Mutating a nanobody against GutM

The target is the transcriptional regulator GutM from Eubacteriales, possibly a single domain of it: MNSALMFGICLAAALFLQTWGSLVQYRRVTRDYQEIRKRNAVVSVGKSTYRGMNRTAVLGFNSSGILNEAYILSGITVFAKLKPLSGHDGEHYSAVKDYYSKDKRMACVVQAVRYMEGSYD

The starting nanobody, numbered sequentially along its chain, is: QVQLVESGGGLVQAGGSLRLSCAASGYPFSSLDMGWYRQAPGKERELVAGISSSGSYTYYADSVKGRFTISRDNAKNTVYLQMNSLKPEDTAVYYCAADAADGPPGPYWGQGTQVTVSS

Here is the predicted structure of the unmutated complex.
């Protein structure tokens, strides 16, 4: 196998692995999100920017506005995962908003609450 | 928590090379996904290269493919970015980032190191 052919094979393999890894990560995040949607009466997605990076929060509530579960899409961009944000299970959405109201890192959580809070008035 | 210290930035002429280093501490290094981001003035921070905790997956932005190589040395708790064939467009502050699988939402950031490529 000559040197040019060997180089081409190695390059193609490297490009394939990068694409495949990105697809696996996308499918995992999408699957996790769909499971969250099945478990909750209301799911809200909030987005914000912190230090030049987009951040995304996914919050699941029951029909009374009580938080069941919360997640932050977190990690090195193409490796990012929905990570649980703990400590607020069973809290009303207003308490969750108040807790994070001055935390610029978690502005996405506040935005998620704002998108859904009008539904409960 | 995860602490990151970048080094290796500086001024270099176009066509030249630099190697950035990022030493990590405060968490088992073999469990960290690592990446290099950059931010030019007036632009959003962008992922340049990433390497999974296992080392099995790497990522490169299209603008750096074939010129930059990310690697990790678990014995030294260090991730590297080898930057070859540098262009003025590569001028930016380069940030090391880490994500701990069982840690709080991340990523964790270093303070950044300036890379300046003169024409």
């Amino acid at each position: 196998m000559n040197s040019a052919l060997m180089f081409g094979i190695c390059l193609a393999a490297a490009l394939f692995l990068q694409t495949w890894g990105s697809l696996v990560q996308y499918r995992r995040v999408t699957r996790d999100y769909q499971e969250i949607r099945k478990r909750n009466a209301v799911v809200s997605v909030g987005k914000s920017t912190y230090r030049g990076m987009n951040r995304t929060a996914v919050l699941g509530f029951n029909s009374s506005g009580i938080l069941n579960e919360a997640y932050i899409l977190s990690g090195i961009t193409v490796f990012a995962k929905l990570k649980p944000l703990s400590g607020h299970d069973g809290e009303h959405y207003s308490a969750v908003k108040d807790y994070y109201s001055k935390d610029k890192r978690m502005a996405c959580v506040v935005q998620a609450v704002r998108y859904m809070e009008g539904s409960y008035d | 928590q995860v602490q990151l210290v970048e080094s290796g930035g500086g001024l270099v002429q176009a066509g030249g090379s630099l190697r950035l280093s990022c030493a990590a501490s405060g968490y088992p290094f073999s469990s960290l996904d690592m990446g290099w981001y950059r931010q030019a003035p007036g632009k959003e921070r962008e992922l340049v290269a990433g390497i999974s905790s296992s080392g099995s997956y790497t990522y490169y932005a299209d603008s750096v493919k074939g010129r930059f190589t990310i690697s990790r040395d678990n014995a030294k708790n260090t991730v590297y970015l080898q930057m070859n064939s540098l262009k003025p467009e590569d001028t930016a502050v380069y940030y090391c980032a880490a994500d701990a699988a069982d840690g709080p939402p991340g990523p964790y950031w270093g303070q950044g190191t300036q890379v300046t490529v003169s024409s």

All structures and binding outcomes here are computed, not measured.

Q: The starting design, the first incumbent, has no reliable pose, so its CDR1 residue Met34 has no known contacts. Would you keep or drop a mutant with tryptophan in place of Met34?

A: Keep it; predicted binding improves. Trp34 only grazes target Ile76 and Phe79, so contacts explain little; its bulk may steady the nanobody itself.

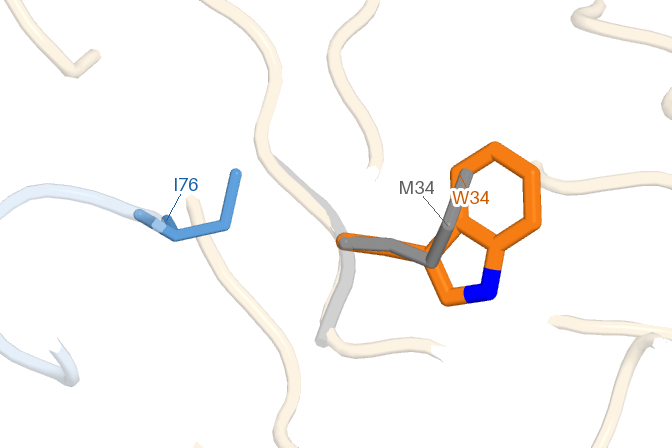
Tryptophan in place of Met34 near target Ile76, with the old side chain gray, the new one orange and target residues blue. The close-ups each come from a single predicted structure, whose polar contacts are dashed; the description keeps to bonds found in a majority of the models.

Q: In CDR3, Pro105 rests against target Ile72 and Lys83. Is tyrosine in place of Pro105 likely to gain or lose affinity?

A: It is predicted to gain, and becomes the incumbent. Tyr105 lies against target Arg105 and Met106, which plausibly suit an aromatic ring. Binder Pro104 moves its backbone hydrogen bond from target Lys83 to Arg55 and settles against Ile72 and Leu85, while binder Gly106 loses its bond to target Ser74.

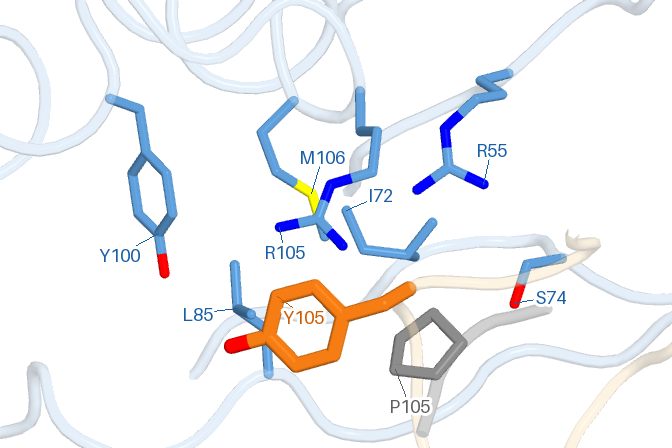
Tyrosine in place of Pro105, with target Arg55, Ile72, Arg105 and Met106.

Q: Gly35 in CDR1 just brushes target Ile76. True or false: serine in place of Gly35 weakens predicted binding.

A: True, and greatly. Ser35 presses on Ile76. Despite new CDR3 contacts, binder Tyr37 loses its hydrogen bonds to target Thr77, and binder Leu47 leaves target Val78. Even a small side chain seems to crowd this hydrophobic loop.

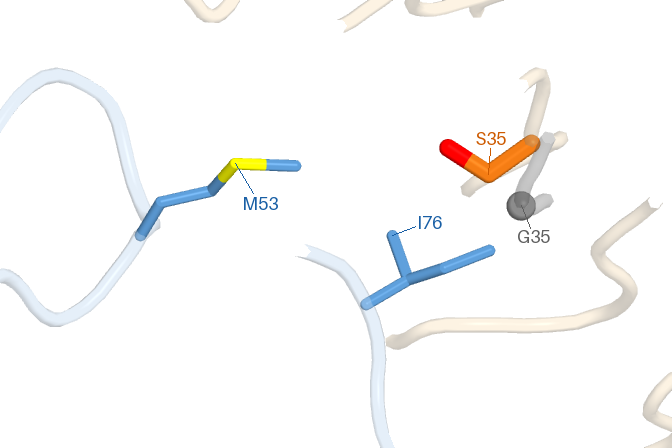
Serine in place of Gly35, with target Met53 and Ile76.

Q: Ile51 in CDR2 grazes target Phe79, and Ala101 in CDR3 grazes target Lys81 and Lys83. Would you keep valine in place of Ile51 together with tyrosine in place of Ala101?

A: Either way; predicted binding hardly shifts, so the incumbent stays. Val51 remains marginal. Tyr101 leans on Lys81 and hydrogen-bonds to it, without evident benefit to the pair.

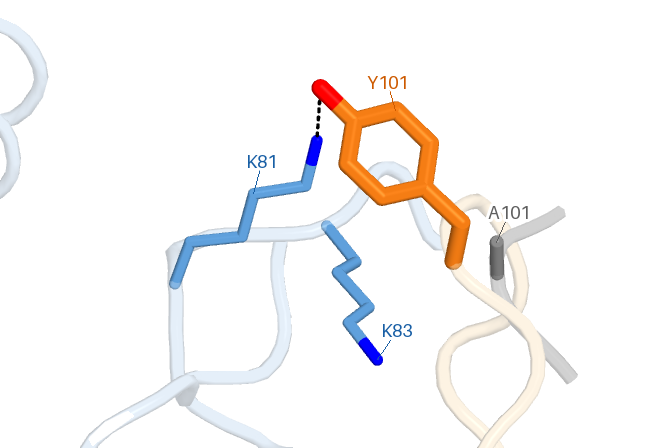
Tyrosine in place of Ala101, with target Lys81 and Lys83.

Q: Asp99 in CDR3 sits against target Gly75 and Ile76 and forms a salt bridge with Lys83. Assess the effect on affinity of glutamate in place of Asp99.

A: A loss is predicted. Glu99 bridges both Arg55 and Lys83 and hydrogen-bonds to Ser74 and Gly75, but binder Tyr37 and Leu47 lose their hold on target Thr77 and Val78. The longer side chain may win its contacts by displacing the nanobody.

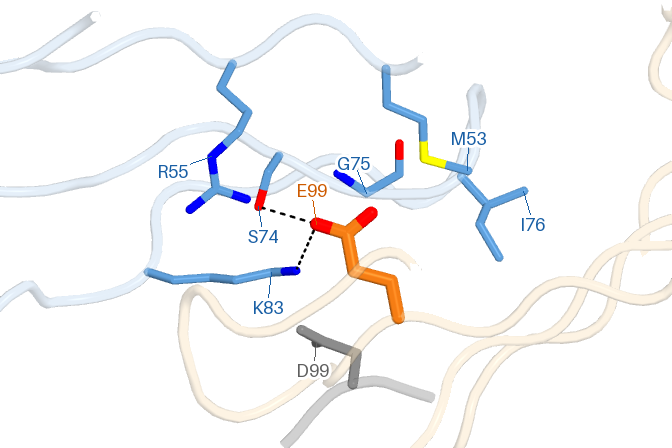
Glutamate in place of Asp99, with target Arg55, Ser74, Gly75 and Lys83.

Q: The backbone of Ala100 in CDR3 hydrogen-bonds to target Lys83. True or false: serine in place of Ala100 weakens predicted binding.

A: False; it is modelled to bind about as well, and is not adopted. The bond persists, presumably because it needs no particular side chain.

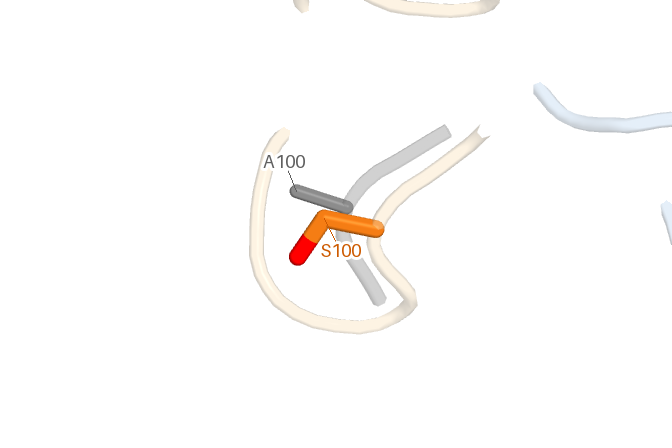
Serine in place of Ala100, with no target residue close enough to draw.

Q: Ala101 lies at the fringe of target Lys81 and Lys83. Would you keep or drop glutamate in place of Ala101?

A: Either way; computed binding holds level, and alanine stays. Glu101 forms a salt bridge with Lys81, but if that pair is exposed, water may compete away its benefit.

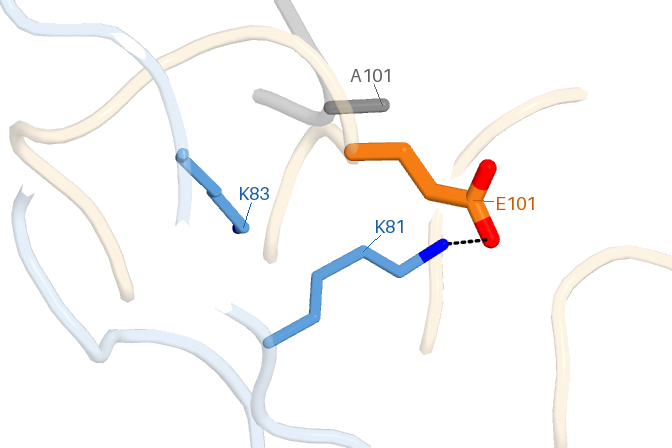
Glutamate in place of Ala101, with target Lys81 and Lys83.

Q: Asp33 in CDR1 rests on target Phe79, which binder Ile51 only skims. Would leucine in place of Asp33 plus phenylalanine in place of Ile51 gain or lose affinity?

A: The mutant is predicted to lose heavily, and has no dependable pose. Position 51 usually points into a nanobody's core, where a ring may not fit, but neither mutation can be blamed alone.

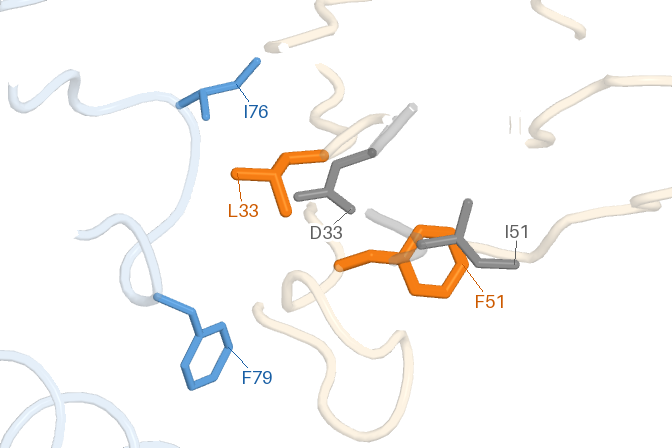
Leucine in place of Asp33 and phenylalanine in place of Ile51, with target Ile76 and Phe79.

Q: Gly106 in CDR3 makes a backbone hydrogen bond to target Arg55. True or false: alanine in place of Gly106 weakens predicted binding.

A: True, severely, and no trustworthy pose remains. Glycine allows backbone angles that alanine resists, and this loop may depend on them.

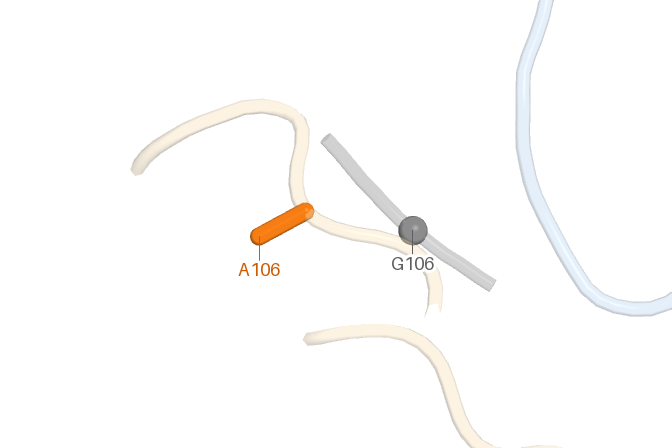
Alanine in place of Gly106, overlaid on the incumbent's pose, with no target residue close enough to draw.

Q: Tyr59 in CDR2 lies against target Val78, and Pro107 in CDR3 brushes target Gly75 and Ile76. Would you keep valine in place of Tyr59 along with histidine in place of Pro107?

A: Drop them; predicted binding suffers badly and the pose becomes uncertain. Less cover for Val78, a less rigid CDR3, or both could be responsible.

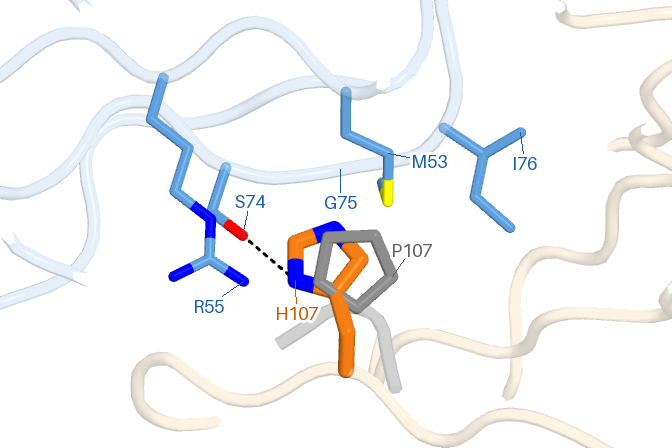
Histidine in place of Pro107, with target Met53, Arg55, Gly75 and Ile76.

Q: Asp33 contacts target Phe79. Pro104 nestles against target Ile72, Pro84 and Leu85, its backbone bonded to Arg55. Assess the effect on affinity of arginine in place of Asp33 with leucine in place of Pro104.

A: A large loss is expected, with no credible pose. Arginine adds positive charge near a lysine-bearing surface, and leucine removes proline's constraint on the loop; either might be the cause.

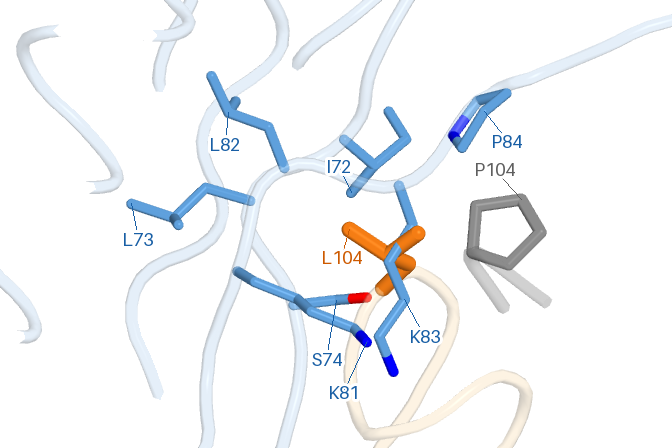
Leucine in place of Pro104, overlaid on the incumbent's pose, with target Ile72, Lys83 and Pro84.

Q: Ile51 makes only glancing contact with target Phe79. True or false: leucine in place of Ile51 weakens predicted binding.

A: False; the prediction is about the same, and isoleucine stays. Leu51 is equally peripheral, so similar aliphatic residues seem interchangeable here. Binder Tyr57 slips off Phe79 and binder Arg45 nears the like-charged target Arg51, at no clear cost.

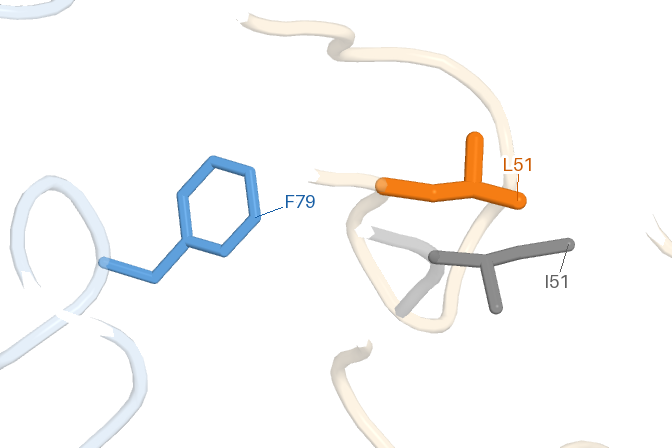
Leucine in place of Ile51, with target Phe79.

Q: Binder Tyr105 lies against target Arg105 and Met106. Would you keep or drop arginine in place of Tyr105?

A: Drop it; predicted binding suffers. The new arginine finds no lasting partner, perhaps repelled by target Arg105. Binder Tyr37 also loses its bond to the backbone of target Thr77, and binder Leu47 leaves target Val78.

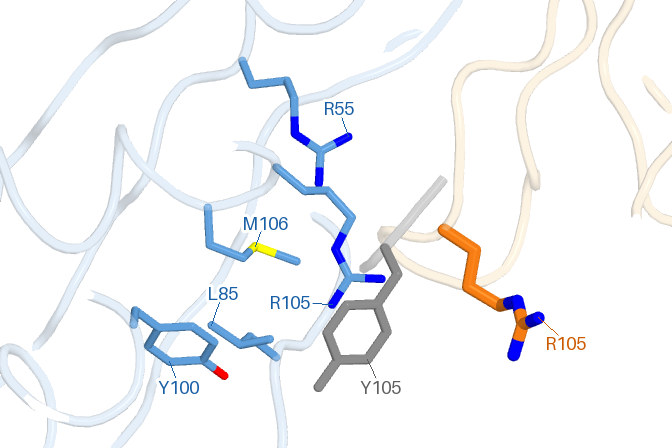
Arginine in place of Tyr105, with target Arg55, Arg105 and Met106.

Q: In CDR3, Ala100 bonds through its backbone to target Lys83, while Gly103 skims target Ser74 and Lys83. Would proline in place of Ala100 plus aspartate in place of Gly103 gain or lose affinity?

A: A large gain is predicted, and this mutant becomes the incumbent. Both new residues make backbone hydrogen bonds to Lys83. Binder Asp33 gains a salt bridge to target Lys81, binder Tyr105 a hydrogen bond to the target's own Asp103, and binder Gly106 regains target Ser74. Proline may stiffen the loop and aspartate may complement the basic surface, but their shares cannot be separated.

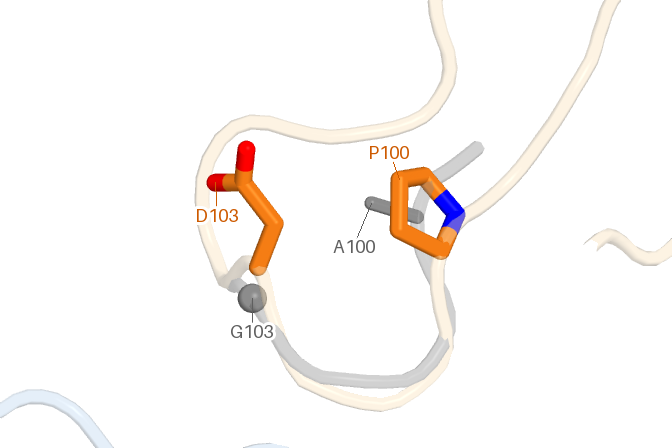
Proline in place of Ala100 and aspartate in place of Gly103, with no target residue close enough to draw.

Q: In this incumbent, Ala101 still grazes target Lys81 and Lys83. True or false: histidine in place of Ala101 weakens predicted binding.

A: False; it is modelled to bind much as before, and is not carried forward. His101 hardly reaches either lysine. Binder Asp33 loses its salt bridge to Lys81, suggesting that this bridge is dispensable.

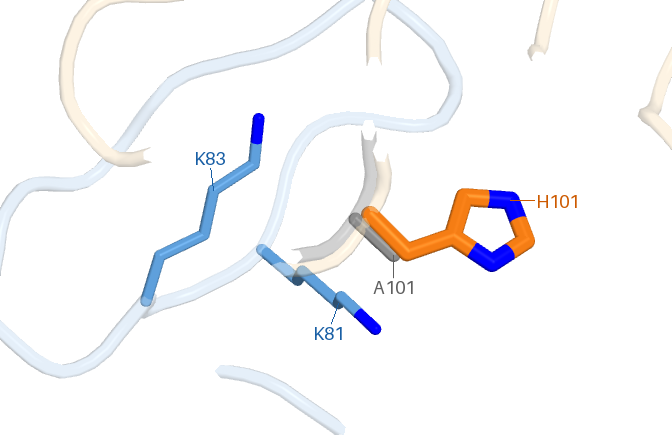
Histidine in place of Ala101, with target Lys81 and Lys83.

Q: Now beside Pro100, Asp99 still touches target Gly75 and Ile76 and pairs with Lys83. Would you keep or drop glutamate in place of Asp99 here?

A: Drop it; predicted binding falls sharply. Glu99 retains those contacts and also presses on Lys83, but binder Asp103 loses its bond to that lysine, Asp33 its bridge to target Lys81, and Leu47 its contact with target Thr77. Again, the extra length seems to disturb the surrounding fit.

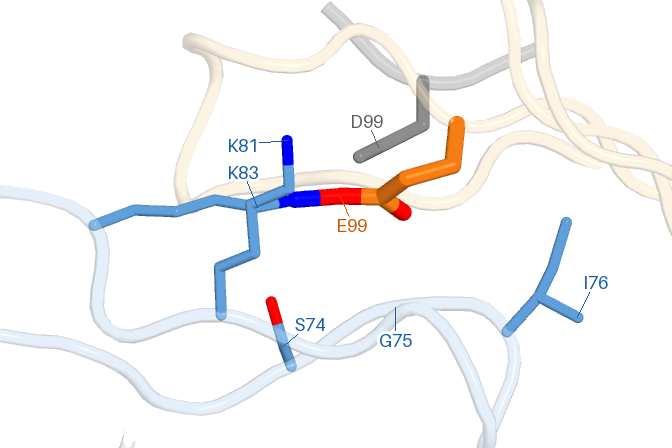
Glutamate in place of Asp99, with target Gly75, Ile76, Lys81 and Lys83.

Q: Gly50 in CDR2 lightly touches target Phe79. Assess the effect on affinity of leucine in place of Gly50.

A: A loss is predicted. Leu50 packs against Phe79 and binder Tyr57 and Pro107 gain contacts, but binder Tyr37 loses its hydrogen bonds to target Thr77, and binder Leu47 leaves target Ile76. The added bulk probably pushes the target loop out of its seat.

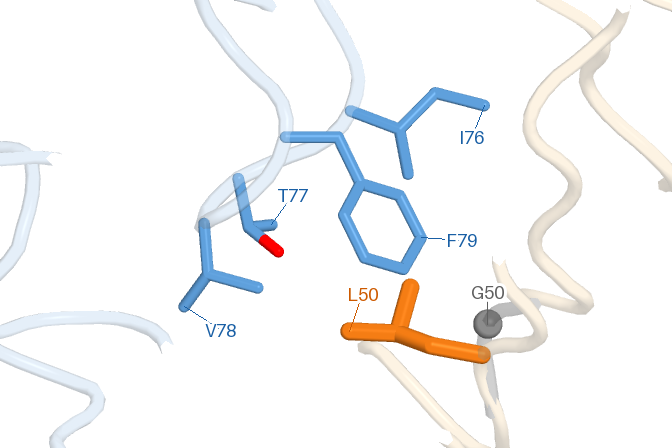
Leucine in place of Gly50, with target Ile76, Thr77, Val78 and Phe79.

Q: Ala97, at the base of CDR3, just reaches target Ile76. True or false: valine in place of Ala97 weakens predicted binding.

A: False; computed binding is roughly unchanged, and the incumbent stands. Val97 meets Ile76 more fully and binder Arg45 bonds to the backbone of target Arg51, while binder Leu47 loses target Thr77. These changes may cancel.

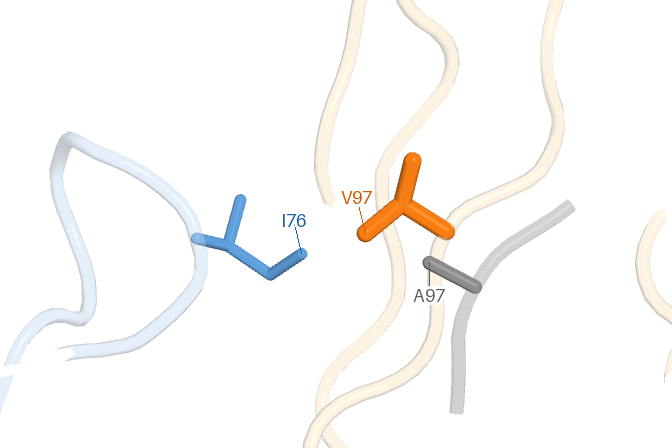
Valine in place of Ala97, with target Ile76.

Q: Tyr57 in CDR2 grazes target Phe79. Would you keep or drop leucine in place of Tyr57?

A: Either way; predicted binding scarcely moves, so tyrosine stays. Leu57 sits more closely against Phe79, but extra packing at this edge apparently adds little.

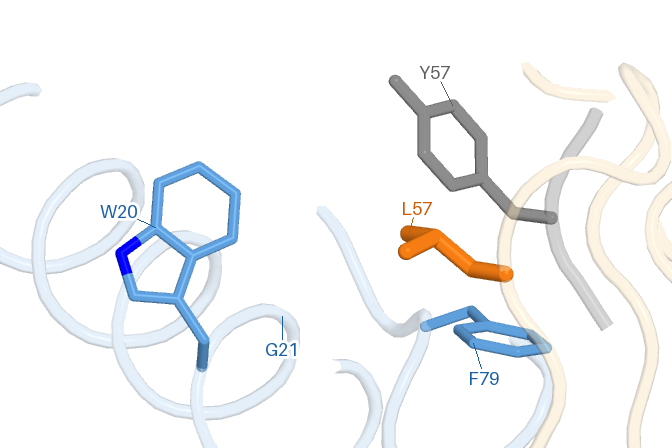
Leucine in place of Tyr57, with target Trp20, Gly21 and Phe79.

The best design carries Trp34, Pro100, Asp103 and Tyr105, and is predicted to bind far better than the start, in a confidently modelled pose: QVQLVESGGGLVQAGGSLRLSCAASGYPFSSLDWGWYRQAPGKERELVAGISSSGSYTYYADSVKGRFTISRDNAKNTVYLQMNSLKPEDTAVYYCAADPADDPYGPYWGQGTQVTVSS

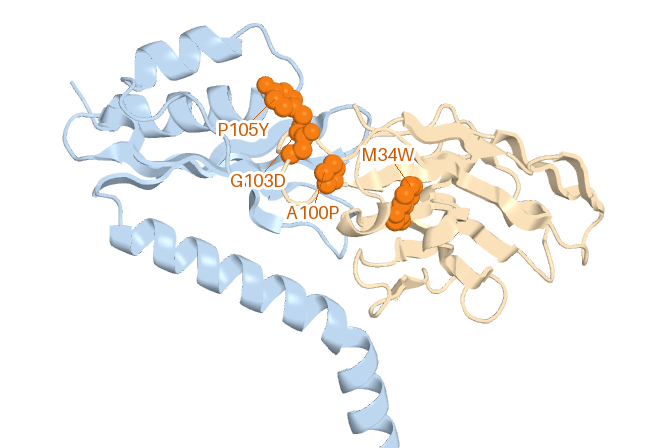
The final complex, with the target pale blue, the binder pale orange and the side chains that differ from the start as orange spheres.

The predictions favor a close, uncrowded fit around the target's loop from Gly75 to Phe79. The binder's framework Tyr37 hydrogen-bonds to Thr77, Leu47 covers Ile76 through Val78, Tyr59 meets Val78, and Asp33 and Ser52 rest on Phe79. Binder Tyr37 and Trp109 also cover target Met53. Tryptophan is preferred to methionine at binder position 34, and glycine at 35 and 50 appears to leave the loop room.

In CDR3, they favor the short acid Asp99 facing target Lys83, Pro100 and Asp103 as a pair, and an aromatic ring at 105 against target Arg105 and Met106. Binder Pro104 fits against target Ile72 and Leu85, and glycine is favored at 106; between them, their backbones bond to target Arg55 and Ser74.

They disfavor side chains at binder positions 35, 50 and 106, a longer acid at 99 and positive charge at 105. Added contacts at 57, 97 and 101 bring no predicted gain, and every mutant that breaks a bond between binder Tyr37 and target Thr77 is predicted to bind less well, whatever contacts it gains.